A minibinder for an Lrp/AsnC family transcriptional regulator

The surface that the binder covers is an exposed strand edge and the helical face beside it, on an Lrp/AsnC family transcriptional regulator from Rhizobiaceae. Nothing here is measured in an experiment: all structures and binding effects are computed predictions.

The target: MDEIFELLELDRKILDVLQDDARLSSQEIAKRVYSSPSSVWRRIRAMEDAGVISGFRVTVDAEKLGLRETILVNVSLDRHTPETTAAFAEFVRNSPQVLECYVGTGAHDYTLKVVAADMRSHFDFLQAGMIQLGFIGKTDSTVVMSKIKETPKIASEIIPRQRP

The starting binder, 73 residues long: QPIFTEEFRLGEPGAIRLILRVERLPDGRLSLSFSLYARGAADSAELDRFIDRFLAKFAEVNAIVEAFWRRHQ

Folding the sequences together gives this model.
């Protein structure tokens, strides 16, 4: 049973405020959304219990930490079996250099977002993965020249409203 | 179609291939990418030297692409 969580108007306001600053107390949020601290606390709890609020995390600037390269990598496997697919997924899950990995409908099997200190370390990562797995036929790396927008925020304005 | 492409090969025959490409984007700027194909094994030291050769060419081409990006500001 896959039900969409019914997002109240108060919930929308809370989500927008929390996604900008998760260190705010229920009291501080309540002032900003014109509600009571107890109501805010209950709604946050409800959203956590439902999995709408899936966690609290800090965002980090990789470039300021010396990870100067962002690379978009398309991967094509030589063979598609349950075994190769599972091994690839496990490799990706265990690779901290891979920030995102998607199965797409395009010409490639997977698309990865990879960070690296430099292009040499990126090649070392690719080589290690290709040796370990043995079924990677091809990788295509595109160097990211500029990041125009990168945000984890889901603004409440794009979330569909449910009819009461 | 790429406006520049260069292929690097290691091993017999073409066990490891690297293909460097530059393409023109719709807005007139340049894109830099490369493909790595690996069909066989190579000696570790030989592979390191091969990657060093590729990276030297990559750096040369990247400098041209970056200069072109600056002219499009």
């Amino acid at each position: 049973m896959d039900e969409i969580f019914e997002l109240l108007e108060l919930d929308r306001k809370i989500l927008d405020v929390l996604q900008d600053d998760a260190r705010l107390s229920s009291q501080e949020i309540a002032k900003r959304v014109y509600s009571s601290p107890s109501s805010v606390w209950r709604r946050i709890r409800a959203m956590e219990d439902a999995g709408v609020i899936s966690g609290f995390r800090v965002t980090v600037d990789a470039e300021k930490l010396g990870l100067r390269e962002t690379i978009l990598v398309n991967v094509s496997l030589d063979r598609h079996t349950p075994e190769t697919t599972a091994a690839f997924a496990e490799f990706v899950r265990n690779s901290p250099q891979v920030l995102e990995c998607y199965v797409g409908t395009g010409a490639h099997d997977y698309t990865l977002k990879v960070v690296a200190a430099d292009m040499r370390s990126h090649f070392d990562f690719l080589q290690a993965g290709m040796i370990q797995l043995g079924f990677i036929g091809k990788t295509d790396s595109t160097v990211v020249m500029s990041k125009i927008k990168e945000t984890p925020k889901i603004a409440s304005e794009i979330i569909p409203r449910q009819r009461p | 179609q790429p406006i520049f492409t260069e292929e690097f090969r290691l091993g017999e025959p073409g066990a490891i291939r690297l293909i460097l490409r530059v393409e023109r984007l719709p807005d007139g700027r340049l894109s830099l990418s490369f493909s790595l194909y690996a069909r066989g094994a190579a000696d570790s030291a030989e592979l390191d030297r091969f990657i060093d050769r590729f990276l030297a060419k990559f750096a040369e081409v990247n400098a041209i692409v970056e200069a072109f990006w600056r002219r499009h500001q």

The binder's third strand pairs with the target's strand from Thr139 to Val143, while its helix lies across target Met119, Arg120 and Phe123. Each round makes substitutions in the binder and is compared with the running best, initially this starting design.

1. What does p.Leu32Phe do on the binder's third strand, where leucine makes a backbone hydrogen bond with target Val143? Predicted affinity is lower, and leucine stays. Phenylalanine keeps the bond and adds side-chain contact with Val143, so the contacts do not explain the loss.

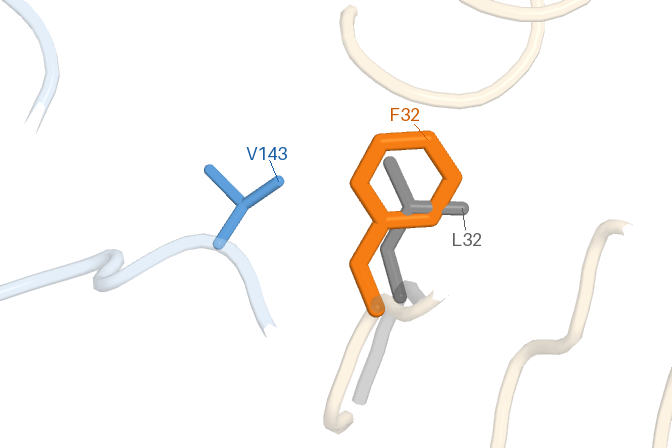
The p.Leu32Phe substitution beside target Val143, with the old side chain gray, the new one orange and target residues blue. Throughout, dashed lines are the polar contacts of just the one model drawn; some don't hold up in repeat predictions, and the text doesn't count them.

2. What follows from p.Ser35Thr, p.Ser44Asp and p.Asp48Thr? Strand residue Ser35 hydrogen-bonds to target Asp140; in the helix, Ser44 has no steady partner and Asp48 forms a salt bridge with target Arg120. The set is predicted to be tolerated, with little change, and is not kept. Thr35 trades its hydrogen bond for contact with target Lys138, the salt bridge goes, and binder Ala38 gains a backbone bond with target Gly137. Gains and losses may cancel.

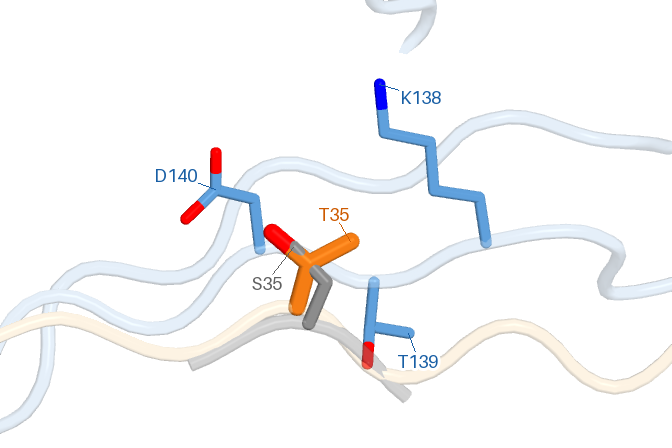
The p.Ser35Thr substitution with target Lys138, Thr139 and Asp140.

3. How does the helix take p.Ile51Leu, p.Phe54Met and p.Leu55Met? All three old residues touch target Phe123; Ile51 and Leu55 also reach Arg120, and Leu55 meets Met119. The modelled interaction gets weaker, so the set is dropped. Leu51 and Met55 keep the same partners, but Met54 only grazes Phe123. Flexible methionines may fit this ring less snugly, though no substitution is isolated.

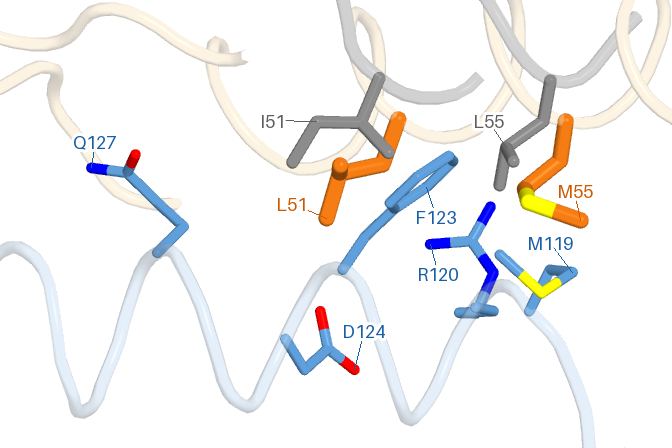
The p.Leu55Met and p.Ile51Leu substitutions with target Met119, Arg120, Phe123, Asp124 and Gln127.

4. What about p.Leu18Ile, p.Phe34Gln and p.Phe54Tyr? Binder Leu18, on the second strand, and Phe54 rest against target Phe123, while Phe34, on the third, spans target Met119, Phe123, Leu126 and Ser141. The combination is computed to be unfavorable and is discarded. Ile18 and Tyr54 still reach Phe123, but Gln34 loses Met119 and Leu126. A polar amide in this oily pocket is a plausible cause.

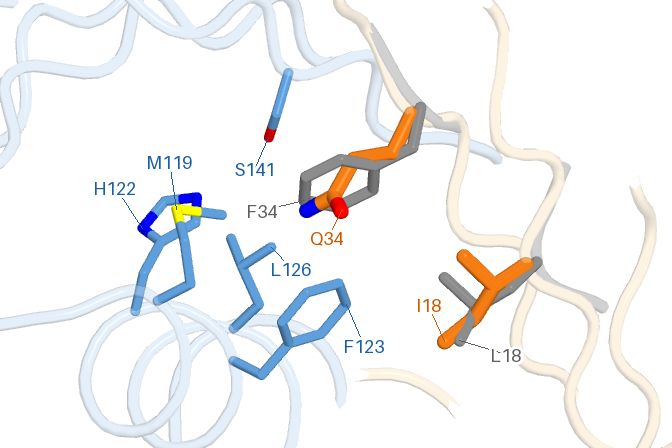
The p.Phe34Gln and p.Leu18Ile substitutions with target Met119, His122, Phe123, Leu126 and Ser141.

5. What happens with p.Asn62Arg, at a helix position that only brushes target Met145? It is predicted to be advantageous, and this design becomes the running best. Arg62 forms a salt bridge with target Glu69. As the only substitution, it earns the credit, probably because its long, positive side chain reaches a carboxylate that asparagine cannot.

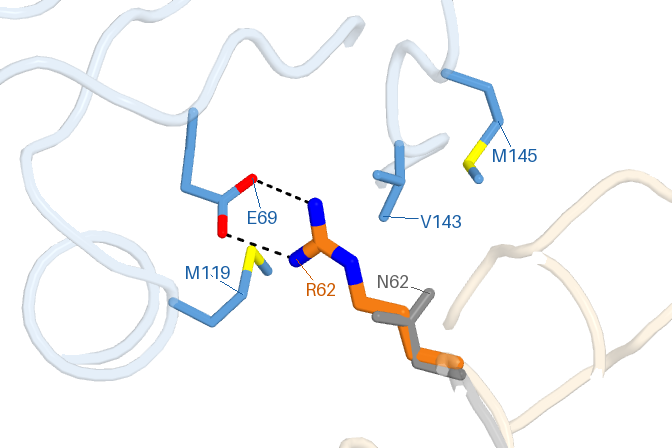
The p.Asn62Arg substitution with target Glu69, Met119, Val143 and Met145.

6. How do p.Ser35Thr, p.Ser44Asp and p.Asp48Thr fare alongside Arg62? As before, Ser35 bonds to target Asp140, Ser44 lacks a partner and Asp48 pairs with target Arg120. Predicted affinity is about the same, and the running best stands. Thr35 now holds both Asp140 and Lys138, while Asp44 and Thr48 find no steady contact. The Asp48 salt bridge appears dispensable, at least in this company.

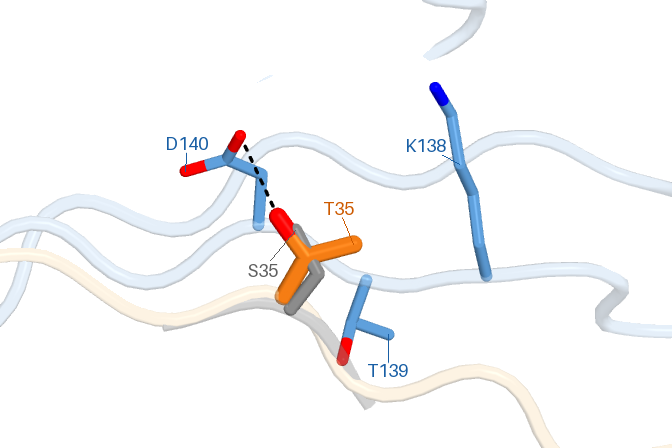
The p.Ser35Thr substitution beside target Lys138, Thr139 and Asp140.

7. What comes of p.Phe34Tyr, p.Tyr37Gln and p.Leu55Trp? Binder Phe34 and Leu55 share target Met119 and Phe123, and Tyr37, on the pairing strand, lies against target Lys138. The modelled interaction gets much weaker, and none is retained. Gln37 and Trp55 keep their partners, but Tyr34 loses Met119 and Leu126, and binder Leu36 and Ala38 leave target Met130. An added hydroxyl and a bulky indole may together crowd the hydrophobic core.

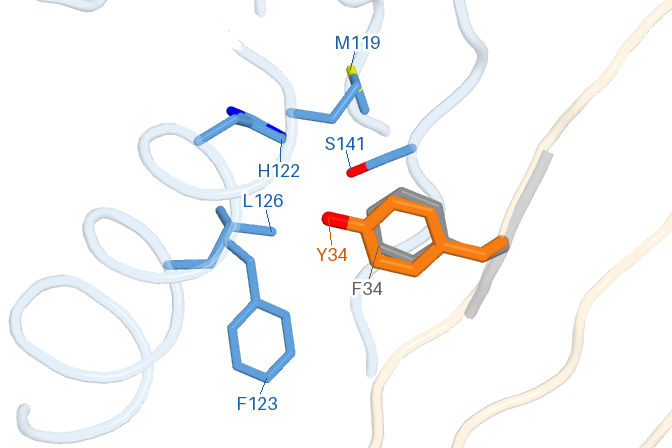
The p.Phe34Tyr substitution with target Met119, His122, Phe123, Leu126 and Ser141.

8. What does p.Leu55Ala do by itself, where leucine covers target Met119, Arg120 and Phe123? It is predicted to be damaging, so Leu55 remains. Alanine reaches only Phe123, and binder Leu36 and Ala38 shift from target Met130 to Ile131. A methyl group probably leaves unfilled the space that leucine occupies.

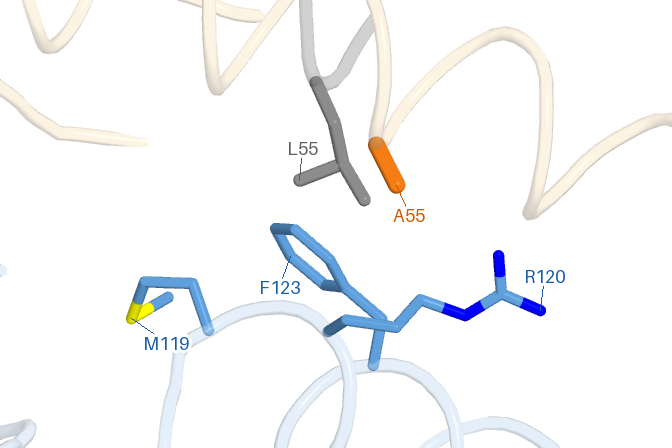
The p.Leu55Ala substitution with target Met119, Arg120 and Phe123.

9. Where do p.Phe34Arg, p.Leu36His and p.Arg62Gln lead? Phe34 sits in the pocket by target Phe123, its strand neighbor Leu36 contacts target Leu126 and Met130, and Arg62 pairs with target Glu69. Predicted affinity is far lower, and the set is rejected. The binder cannot be placed reliably, so there are no new contacts to interpret. Putting polar groups into hydrophobic sites while removing a salt bridge could account for this.

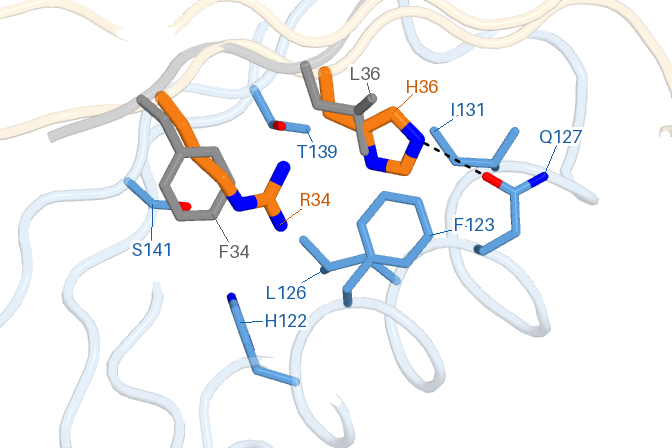
The p.Phe34Arg and p.Leu36His substitutions with target His122, Phe123, Leu126, Gln127, Ile131, Thr139 and Ser141.

10. What is the effect of p.Ser35Thr, p.Ala38Ile and p.Asp48Thr? Ser35 bonds to target Asp140, Ala38 touches target Met130 from the end of the pairing strand, and Asp48 bridges to target Arg120. The set is computed to be favorable and gives the new running best. Ile38 nestles against target Ile131 and Ile136 and makes a backbone bond with Gly137. Thr35 adds target Lys138, Thr48 hydrogen-bonds to Gln127, and binder Leu36 moves onto Ile131, joined by Leu47. Both threonines appeared in neutral rounds, which points toward the larger hydrophobic Ile38, though those rounds also carried Asp44.

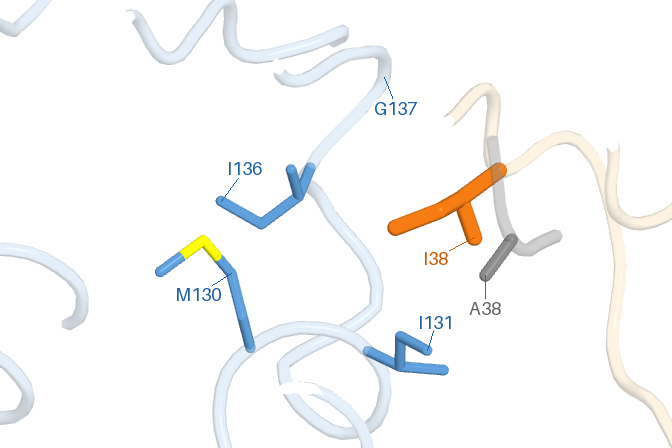
The p.Ala38Ile substitution with target Met130, Ile131, Ile136 and Gly137.

11. What do p.Tyr37Glu, p.Ile38Thr and p.Phe58Ile bring? Tyr37 lies along target Lys138, Ile38 covers target Ile131 and Ile136, and Phe58, in the helix, touches target Met119 and Val143. They are predicted to be severely damaging and are left behind. Glu37 touches Lys138 without forming a salt bridge, Thr38 exchanges both isoleucines for Met130, and Ile58 leaves its partners for target Phe123. Hydrophobic contact is disturbed at separate sites, so the cost may be shared.

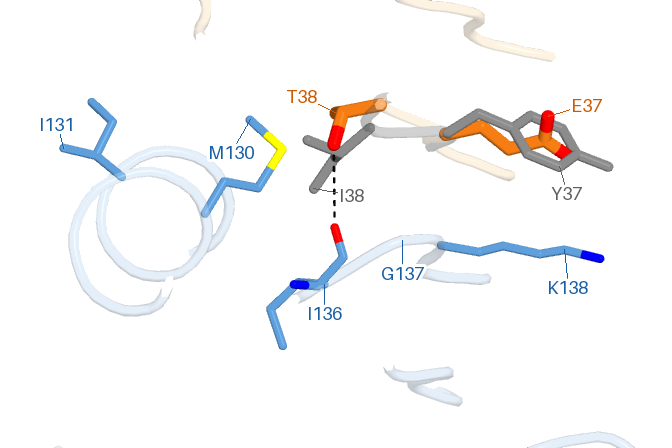
The p.Ile38Thr and p.Tyr37Glu substitutions with target Met130, Ile131, Ile136, Gly137 and Lys138.

12. And p.Ile38Thr with p.Leu32Phe and p.Trp69Tyr? Ile38 has the same partners, Leu32 now also leans on target Val143, and binder Trp69, late in the helix, meets target Met145. The result is computed to be strongly unfavorable, leaving the running best in place. Phe32 and Tyr69 both reach Met145. Thr38 keeps Ile131 but swaps packing against Ile136 for a bond to its backbone, and the binder's helix loses contacts with target Gln127 and Ile131. Threonine may be too small and polar here, although Phe32 already carries a predicted cost alone.

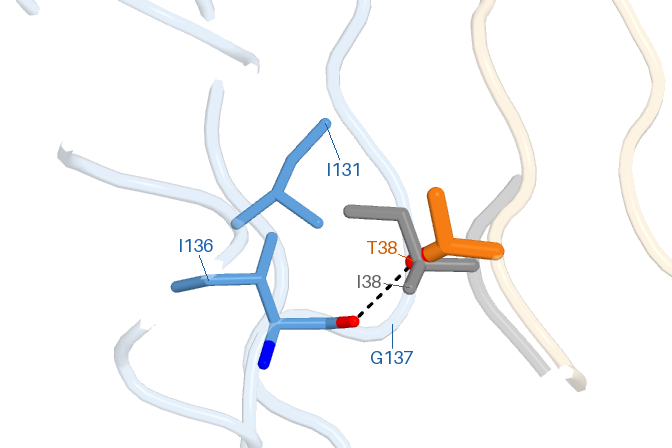
The p.Ile38Thr substitution with target Ile131, Ile136 and Gly137.

13. What do p.Val22Ser, p.Ser44Thr and p.Glu66Asp change? Val22, on the second strand, has no steady target partner, while Ser44 and Glu66 merely skim target Gln127 and Met145, respectively. Predicted affinity is higher, and all three enter the running best. Thr44 makes a backbone hydrogen bond to Gln127, while Ser22 and Asp66 contact the target much as their predecessors do. Binder Val65 and Trp69 gain contact with target Met145 and Ser146, respectively. The helix may be better seated at both ends, but no single substitution can claim that.

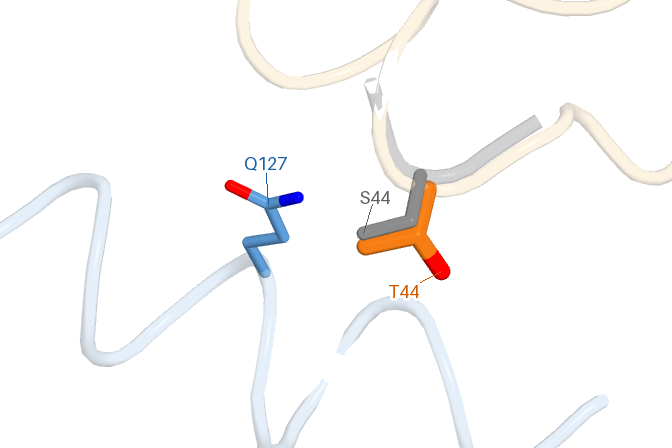
The p.Ser44Thr substitution with target Gln127.

14. What results from p.Thr5Arg on the first strand, p.Pro13Gly in a loop and p.Arg49Ala in the helix, none replacing a residue with a steady target contact? They are predicted to be tolerated, with essentially no change, and are not carried forward. The new residues make no steady contact either, which likely explains the indifference.

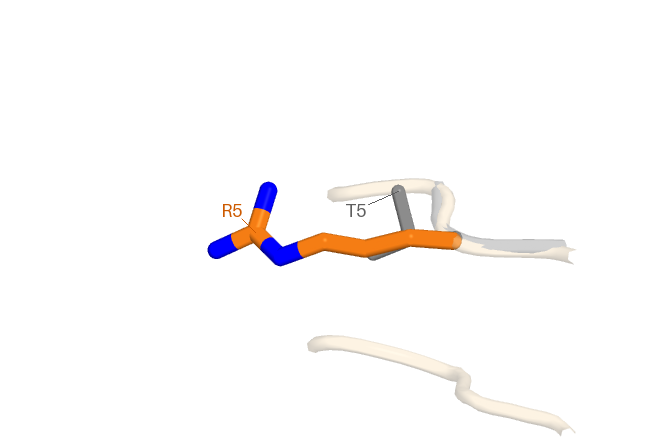
The p.Thr5Arg substitution, with no target residue near enough to draw.

15. What does p.Leu36Gln do, where leucine touches target Ile131 and makes a backbone bond with Thr139? The modelled interaction gets weaker, and leucine is retained. Glutamine keeps that bond and adds one to target Gln127, but gives up Ile131. Binder Ile38 also loses target Ile136, and Leu47 loses Gln127 and Ile131. The new hydrogen bond seems poor compensation for a loosened hydrophobic cluster.

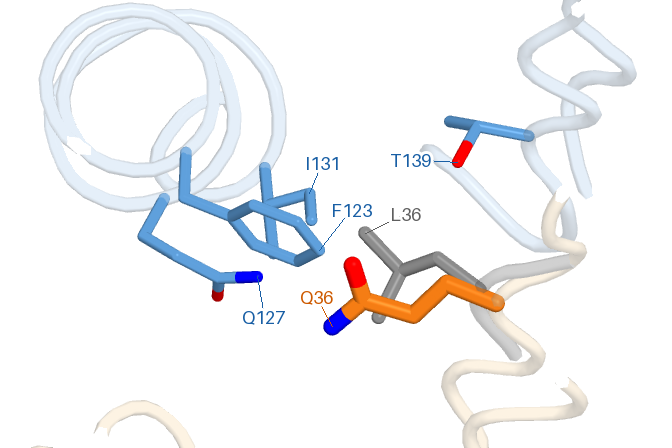
The p.Leu36Gln substitution with target Phe123, Gln127, Ile131 and Thr139.

16. How do p.Leu32Phe, p.Leu47Ile and p.Phe58Tyr act together? Leu32 contacts target Val143, Leu47 touches target Gln127 and Ile131, and Phe58 spans target Met119 and Val143. Predicted affinity is lower, so the running best holds. Phe32 and Ile47 keep the same partners, whereas Tyr58 loses Val143. Its hydroxyl may suit this nonpolar spot poorly, but Phe32 could also be responsible.

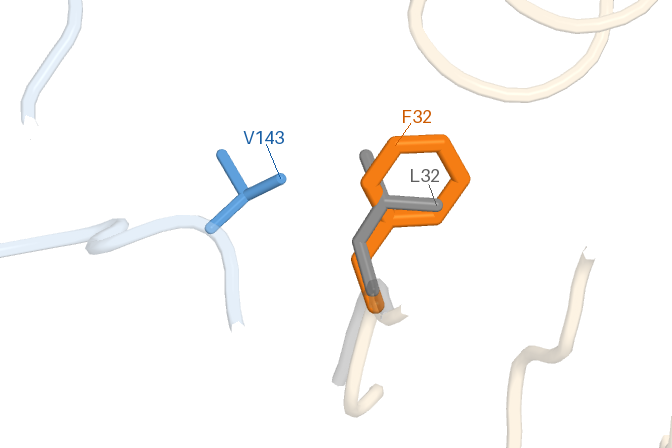
The p.Leu32Phe substitution with target Val143.

The best design overall comes from round 13 and carries p.Val22Ser, p.Ser35Thr, p.Ala38Ile, p.Ser44Thr, p.Asp48Thr, p.Asn62Arg and p.Glu66Asp. Its interface is confidently modelled, and its predicted affinity is far higher than at the start.

Its sequence: QPIFTEEFRLGEPGAIRLILRSERLPDGRLSLSFTLYIRGAADTAELTRFIDRFLAKFAEVRAIVDAFWRRHQ

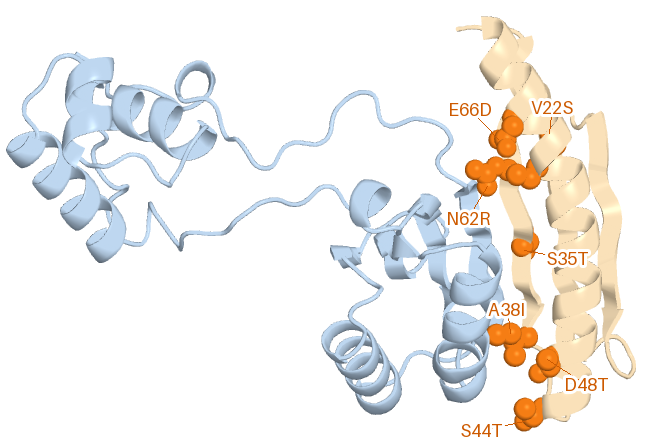
The whole final complex, with the target pale blue, the binder pale orange and side chains that differ from the start as orange spheres.

What, then, does this target want? The predictions favor a binder strand whose positions 32, 34, 36 and 38 pair through the backbone with target Val143, Ser141, Thr139 and Gly137. They favor hydrophobic side chains beside it: Phe34, Leu55 and Phe58 around target Met119, Phe123 and Val143, and Leu36, Ile38 and Leu47 around target Ile131. At the rim, they favor Arg62 opposite target Glu69, with Thr44 and Thr48 bonding to target Gln127 and Thr35 to Asp140. The evidence for Leu36, Leu55 and Arg62 comes from single substitutions; the other side-chain preferences rest on combined ones.

The predictions argue against phenylalanine at binder position 32, alanine at 55 and glutamine at 36, and less directly against polar replacements at 34 and 38 or a change from phenylalanine at 58. Above all, they discourage trading hydrophobic packing for an extra hydrogen bond.